User: The target is a bacterial carboxyl transferase domain-containing protein.

Target sequence: MSRIRAHALRDAVLDEGSFISWDGPPLAVPMSEQYRREMAAAEAATGLDESVLTGEGRVFSRRVALVACEFDFLAGSIGVAAAERIIAAVQRATAERLPLLASPSSGGTRMQEGTVAFLQMVKIAAAVELHKKAHLPYLVYLRHP

Starting minibinder: MSAEFEVIDPEDGELYFNEDDDDSLESLLINLNVGPDSNPDGEEIYRVILVMDAGGRSWKFVVRSPDKDELGFMIIRLILLVWNEIKDEEDQ

Structure prediction before any mutation:
């Protein structure tokens, strides 16, 4: 059984045609030539410029923020650029007082970027903690296998 | 509005909802009952009974599908629907 794509989850949960992307160009990070080729291949395979898509849509006509990781993009691994995108989306959902639906991937930290990517997970957790302390919903859908 | 109480055993997907540490609008209590269901056509199907209680109000939904991901998506949508109704009343 294949893992549900991030766009399929988006389209199944959000009201039809309601999705608005919050994603800007990914934060630039130093890349080896091999890493650059892997990123280009992942983009070609998924249509995404990073391992996560973020934005908002509507559910029963009310706004909801979405953060959905894409496993087909480098195993859904989280590097610095993906983490920055996630943090920005969580902070925006908090600032605009939106419920947040997150669907993480099990791919973990992006090995191509070393331990710096791991430290970004702490920042994501801190942003989520602030969202929860603002009394806003934080829903997590775990995709399997 | 009547309250319904059912024993809920979580099975797939982890749904997390912030507990309200402010007592002005009791926590949204979510009870799920997930399991196989019978289908006259013999098709394998799953059923979720979703009961949500807050502030003396109760919502009950029954959702059926042969696709567990579809059930999860429907549950997410229904939780958000109820939360929006509670939020609108709280903001009055």
């Amino acid at each position: 059984m294949s893992r549900i794509r991030a766009h399929a989850l988006r389209d199944a949960v959000l009201d039809e045609g309601s999705f608005i992307s919050w994603d800007g160009p990914p934060l630039a990070v130093p890349m080896s030539e091999q890493y650059r080729r892997e990123m280009a291949a992942a983009e070609a395979a998924t249509g995404l410029d990073e391992s996560v898509l973020t934005g908002e849509g509507r559910v029963f006509s009310r706004r909801v923020a979405l953060v959905a990781c894409e496993f087909d993009f480098l195993a859904g691994s989280i590097g610095v650029a993906a983490a920055e995108r996630i943090i920005a989306a969580v902070q925006r959902a908090t600032a605009e007082r939106l419920p947040l639906l997150a669907s993480p991937s099990s791919g973990g930290t992006r090995m191509q970027e070393g331990t710096v990517a791991f430290l970004q997970m702490v920042k994501i957790a801190a942003a989520v903690e602030l969202h929860k302390k603002a009394h806003l919903p934080y829903l997590v859908y775990l995709r399997h296998p | 509005m009547s309250a319904e109480f059912e024993v809920i055993d979580p099975e797939d997907g982890e749904l997390y909802f912030n507990e309200d540490d402010d007592d002005s609008l009791e926590s949204l209590l979510i009870n799920l009952n997930v399991g196989p269901d019978s289908n006259p056509d013999g098709e394998e199907i799953y059923r979720v009974i979703l009961v949500m209680d807050a502030g003396g109000r109760s919502w009950k939904f029954v959702v059926r599908s042969p696709d567990k991901d579809e059930l999860g998506f429907m549950i997410i949508r229904l939780i958000l629907l109820v939360w929006n109704e509670i939020k609108d009343e709280e903001d009055q």

The structures and binding effects here, however plausible, are computed rather than measured.

Tell me whether Y16F/L81F/N84V affects how the binder binds the target.

Advisor: It seems to: predicted binding weakens. On the binder's helix, L81 rests against target F60 and N84 against target R62, while strand residue Y16 has no lasting contact. The variant cannot be placed reliably, so no single substitution can be blamed. The starting design remains the current lead.

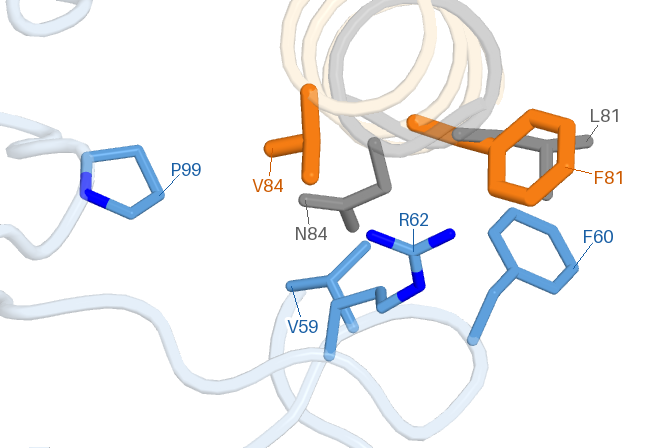
N84V and L81F near target V59, F60, R62 and P99, with old side chains gray, new ones orange and target residues blue. Each close-up shows one of several predicted models, with close polar atoms joined by dashes; the text counts only contacts that most of the models share.

User: Would L80V/L81F help or hurt the interaction?

Advisor: Hurt, by prediction, and again the binding arrangement is uncertain. Binder L80 nestles among target V59, V64, P99 and L139. A shorter valine may underfill that hydrophobic patch, or phenylalanine may crowd target F60. Neither is kept.

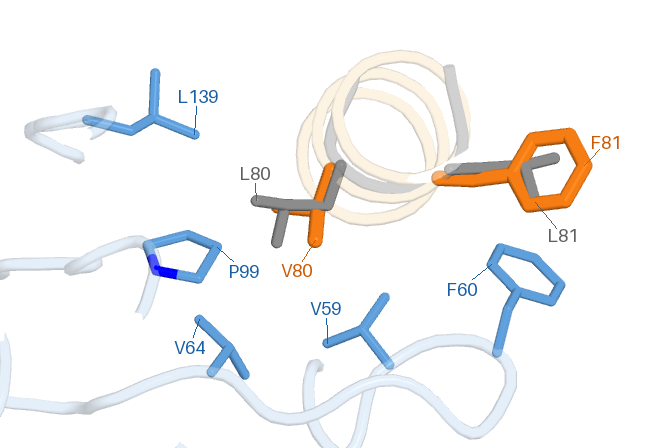
L80V and L81F beside target V59, F60, V64, P99 and L139.

User: What happens to binding in the F17W/D69L variant?

Advisor: It likely goes down, so the current lead stands. Binder strand residue F17 lies against target P137 and L139, whereas tryptophan only grazes L139. On the helix, leucine preserves D69's contact with target I4 but cannot make its hydrogen bond to target Y141. Either loss could matter.

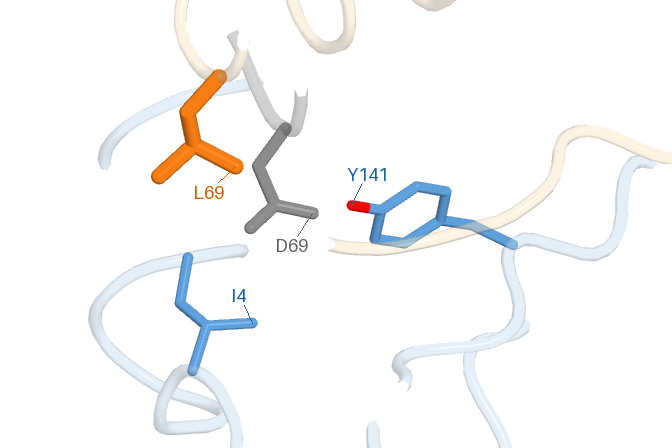
D69L with target I4 and Y141.

User: What's L81N/D88S likely to do to binding?

Advisor: Likely diminish it, and both are dropped. Asparagine puts a polar group where binder L81 meets target F60, and serine removes the charge behind binder D88's salt bridge to target R62. No dependable complex emerges, so these explanations are inferences.

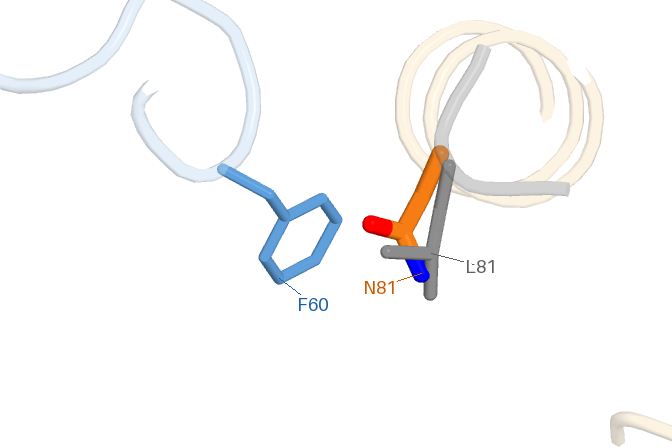
L81N next to target F60.

User: Tell me whether F73M/I79P affects binding.

Advisor: It seems to: predicted binding weakens, with no trustworthy placement, and the current lead is unchanged. Binder F73 covers a hydrophobic patch including target L9, A12, V13 and Y141, and binder I79 touches target L139. Proline lacks the backbone NH a helix needs, making I79P a plausible culprit, though it isn't tested alone.

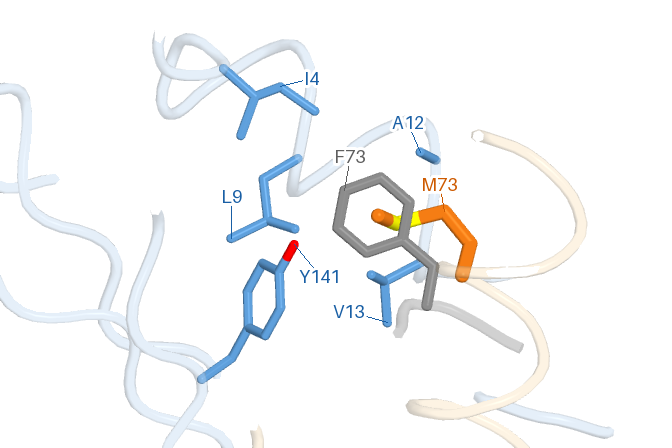
F73M among target I4, L9, A12, V13 and Y141.

User: Would E14T/N18S help or hurt?

Advisor: Help, the predictions say, making this the current lead. Binder loop position 14 stays clear of the target, and serine gives up strand residue N18's faint contact with target K132 and H135. Elsewhere, binder L80 loses target V64, and binder K87 approaches the similarly charged target R62. These contacts don't explain the gain.

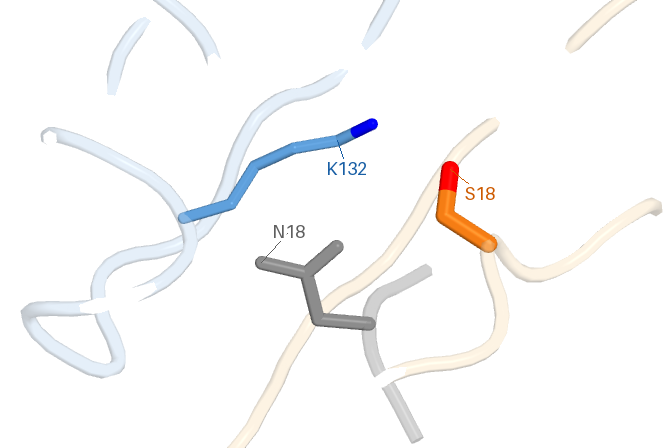
N18S near target K132, with the old binder overlaid on the new pose.

User: What happens to binding with W83N/K87N?

Advisor: It likely falls sharply, so neither is retained. The broad ring of binder W83 lies against target P99 and P137, which asparagine hardly reaches. The binder repositions, and its N-terminal residues lose target K132, H135 and L139. K87N removes a likely repulsion from target R62, so the missing ring is the more probable cause.

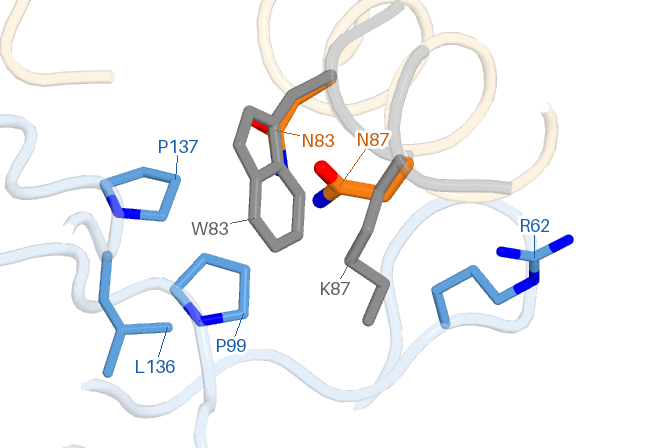
W83N and K87N with target R62, P99, L136 and P137.

User: What's F73S/L80A likely to do?

Advisor: Likely diminish binding greatly, leaving the current lead in place. Both shrink hydrophobic side chains on the binder's helix: F73 faces the patch around target V13, and L80 reaches target V59, P99 and L139. Serine also adds polarity. Without a credible modelled complex, their effects can't be separated.

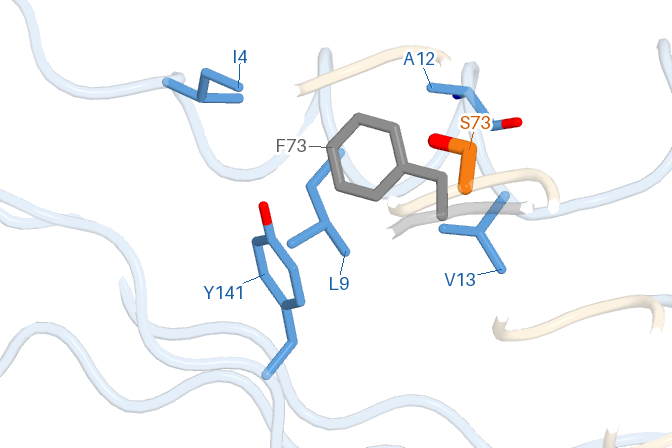
F73S by target I4, L9, A12, V13 and Y141, with the variant overlaid on the earlier design's pose.

User: Tell me whether D9T/E11A/F73W affects binding.

Advisor: It seems to: predicted binding weakens, and the set is discarded. In a binder loop, D9 hydrogen-bonds to target H144 and E11 leans against it; both replacements lose touch. Tryptophan at 73 retains target I4, A12, V13 and Y141 but loses L9, so the extra bulk brings no new partners.

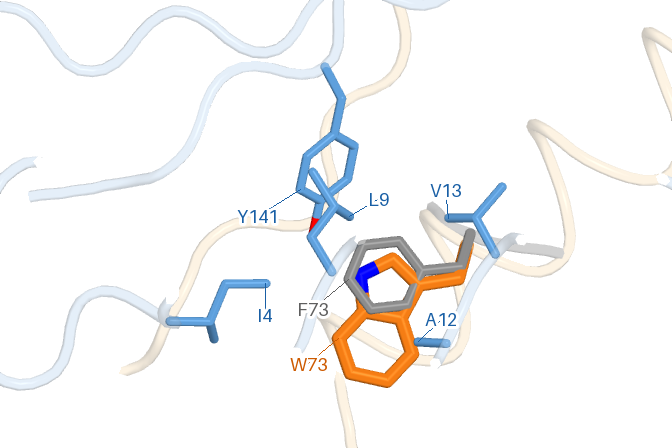
F73W against target I4, L9, A12, V13 and Y141.

User: Would F73A/N84Y help or hurt?

Advisor: Help, according to the predictions, and this becomes the current lead. Alanine keeps only target A12 and V13, but binder I76 now reaches V13 and binder L80 regains target V64. Tyrosine preserves N84's contact with target R62, adds P99 and hydrogen-bonds to the backbone of target R63.

Tyrosine's reach may drive the gain, or alanine may let the helix settle closer. Either way, position 73 can do without a ring here, suggesting that round 8 suffered from serine's polarity or from L80A.

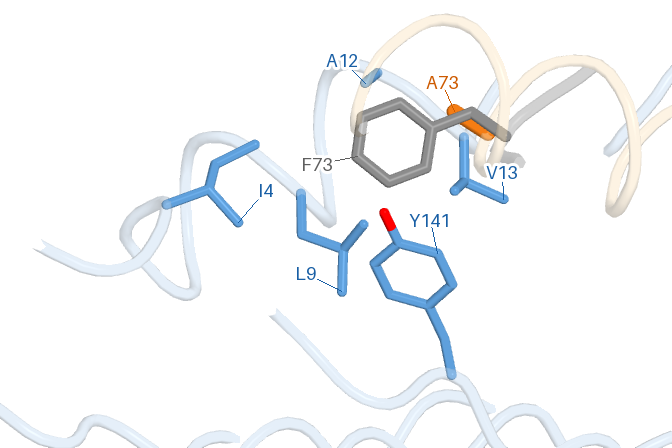
F73A facing target I4, L9, A12, V13 and Y141.

User: What happens to binding in the A3M/L15I/Y16L variant?

Advisor: It likely goes up, and all three carry forward. Binder A3 only brushes target Y138, and none of the new side chains holds a contact. However, the binder settles differently: its L25 meets target P137, and its L25 and L28 form backbone hydrogen bonds with target Y138, while its I79 leaves target L139. The benefit may be indirect, through better strand pairing.

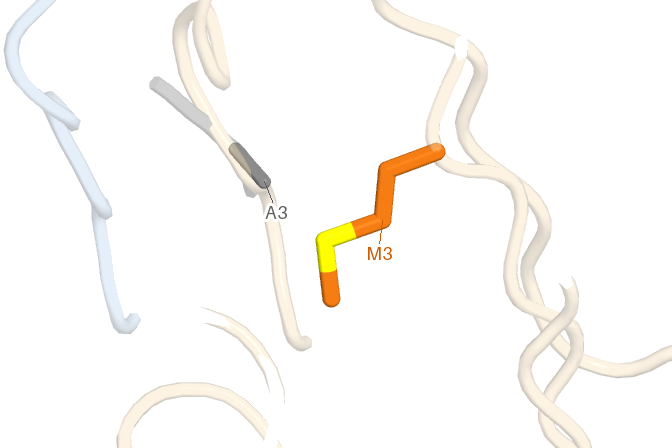
A3M, with the old binder overlaid on the new pose and no target residue close enough to draw.

User: What's D12G/L80I likely to do to binding?

Advisor: Likely nothing, so the current lead stays. Binder loop position 12 is out of contact either way. Isoleucine at 80 keeps target V59, V64 and L139 but loses P99. Binder I79 regains L139, and binder E26 takes over L25's backbone bond to target Y138. These exchanges seem to balance.

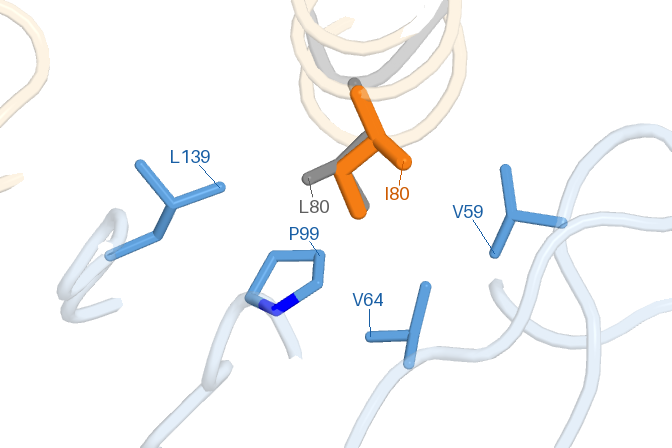
L80I amid target V59, V64, P99 and L139.

User: Tell me whether L28R/D88S affects binding.

Advisor: It seems to: predicted binding weakens drastically, and both are rejected. Binder strand residue L28 pairs its backbone with target Y138 and V140 and rests its side chain on L139. Arginine holds none of this, perhaps because its charge suits that hydrophobic spot poorly. The binder moves, also losing backbone bonds from its L25 to target Y138 and its I30 to target L142. Serine at 88, meanwhile, forfeits the salt bridge to target R62.

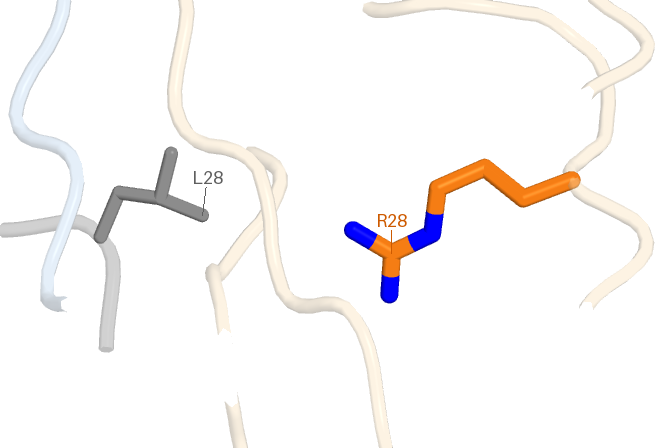
L28R, with the old binder superimposed on the new pose and no target residue within drawing range.

User: Would L25F/L29P help or hurt?

Advisor: Hurt, by prediction, so neither is adopted. Binder loop residue L25 touches target P137 and L139 and bonds to Y138's backbone, while binder strand residue L29 lies against target V140 and L142. Both replacements disengage as the binder shifts, and its L28 loses its backbone pairing too. Proline probably distorts the strand, though phenylalanine may also fit badly.

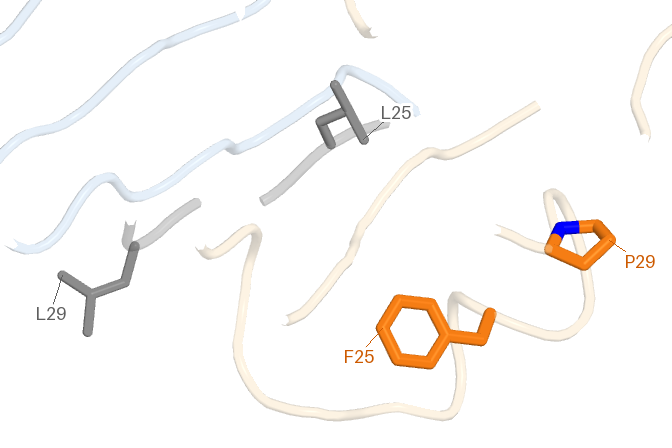
L25F and L29P, with the old binder overlaid on the new pose and no target residue near enough to show.

User: What happens to binding with D37Y/D88E?

Advisor: It likely goes up, giving a new current lead. Binder strand position 37 has no stable contact before or after. Glutamate at 88 preserves the salt bridge to target R62, binder E85 forms another, and binder D69 gains side-chain packing with target Y141. The longer acid may suit R62 better, but D37Y could contribute indirectly.

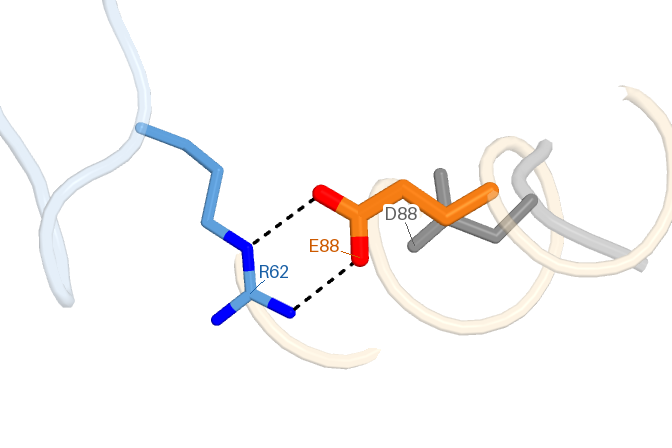
D88E with target R62.

User: What's E19Y/D20A likely to do to binding?

Advisor: Likely enhance it, and both are kept. Neither binder strand position engages the target before or after. Nearby, binder S24 picks up target H135, while binder E26 loses it and binder S27 loses a hydrogen bond to target K132. The contacts offer no clear reason for the improvement.

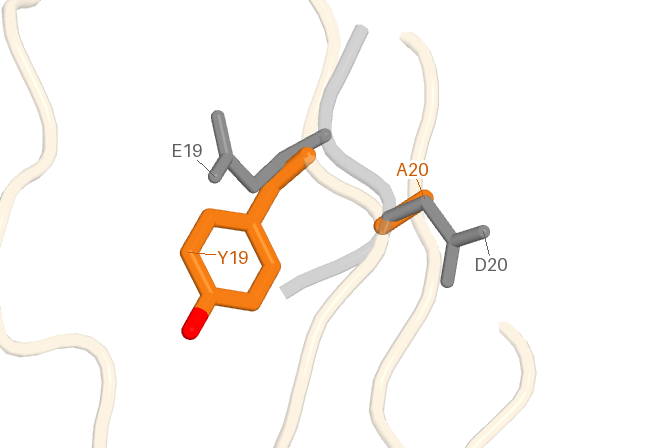
E19Y and D20A, with no target residue close enough to draw.

User: Which design is best overall, and what does this target want?

Advisor: The best combines E14T/N18S, F73A/N84Y, A3M/L15I/Y16L, D37Y/D88E and E19Y/D20A. It is predicted to bind far better than the start, with a confidently modelled interface.

Final sequence: MSMEFEVIDPEDGTILFSYADDDSLESLLINLNVGPYSNPDGEEIYRVILVMDAGGRSWKFVVRSPDKDELGAMIIRLILLVWYEIKEEEDQ

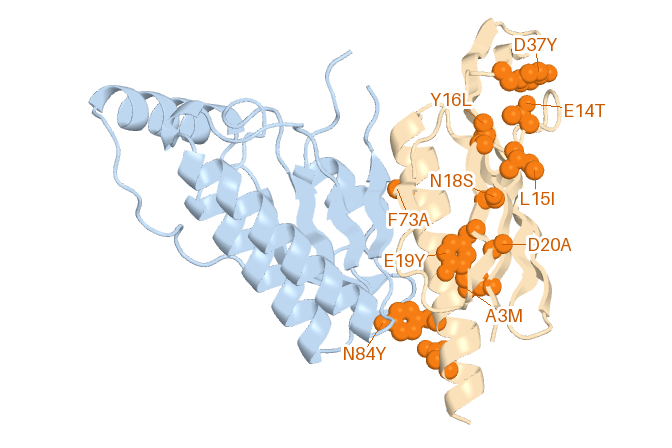
The final complex, with the target pale blue, the binder pale orange and side chains that differ from the start as orange spheres.

The predictions favor a binder that pairs a strand with the target and lays a helix alongside. Binder L25, L28 and I30 make backbone bonds along target Y138 to L142, supported by aliphatic side chains at 25 and 28 to 30.

On the helix, they favor hydrophobic I76, L80 and L81 against target L101, V59 and F60, with isoleucine tolerated at 80, and W83's large ring over target P99 and P137. Alanine suffices at 73 when accompanied by tyrosine at 84. Polar partners complete the surface: binder D69 for target Y141, binder R77 for target D15, and acids at 85 and 88 for target R62.

They disfavor proline within the helix or pairing strand, arginine at 28, small or polar replacements at 80, 81 and 83, phenylalanine at 81, and losing the acid at 69 or 88. Every round combines substitutions, so these individual preferences remain inferences.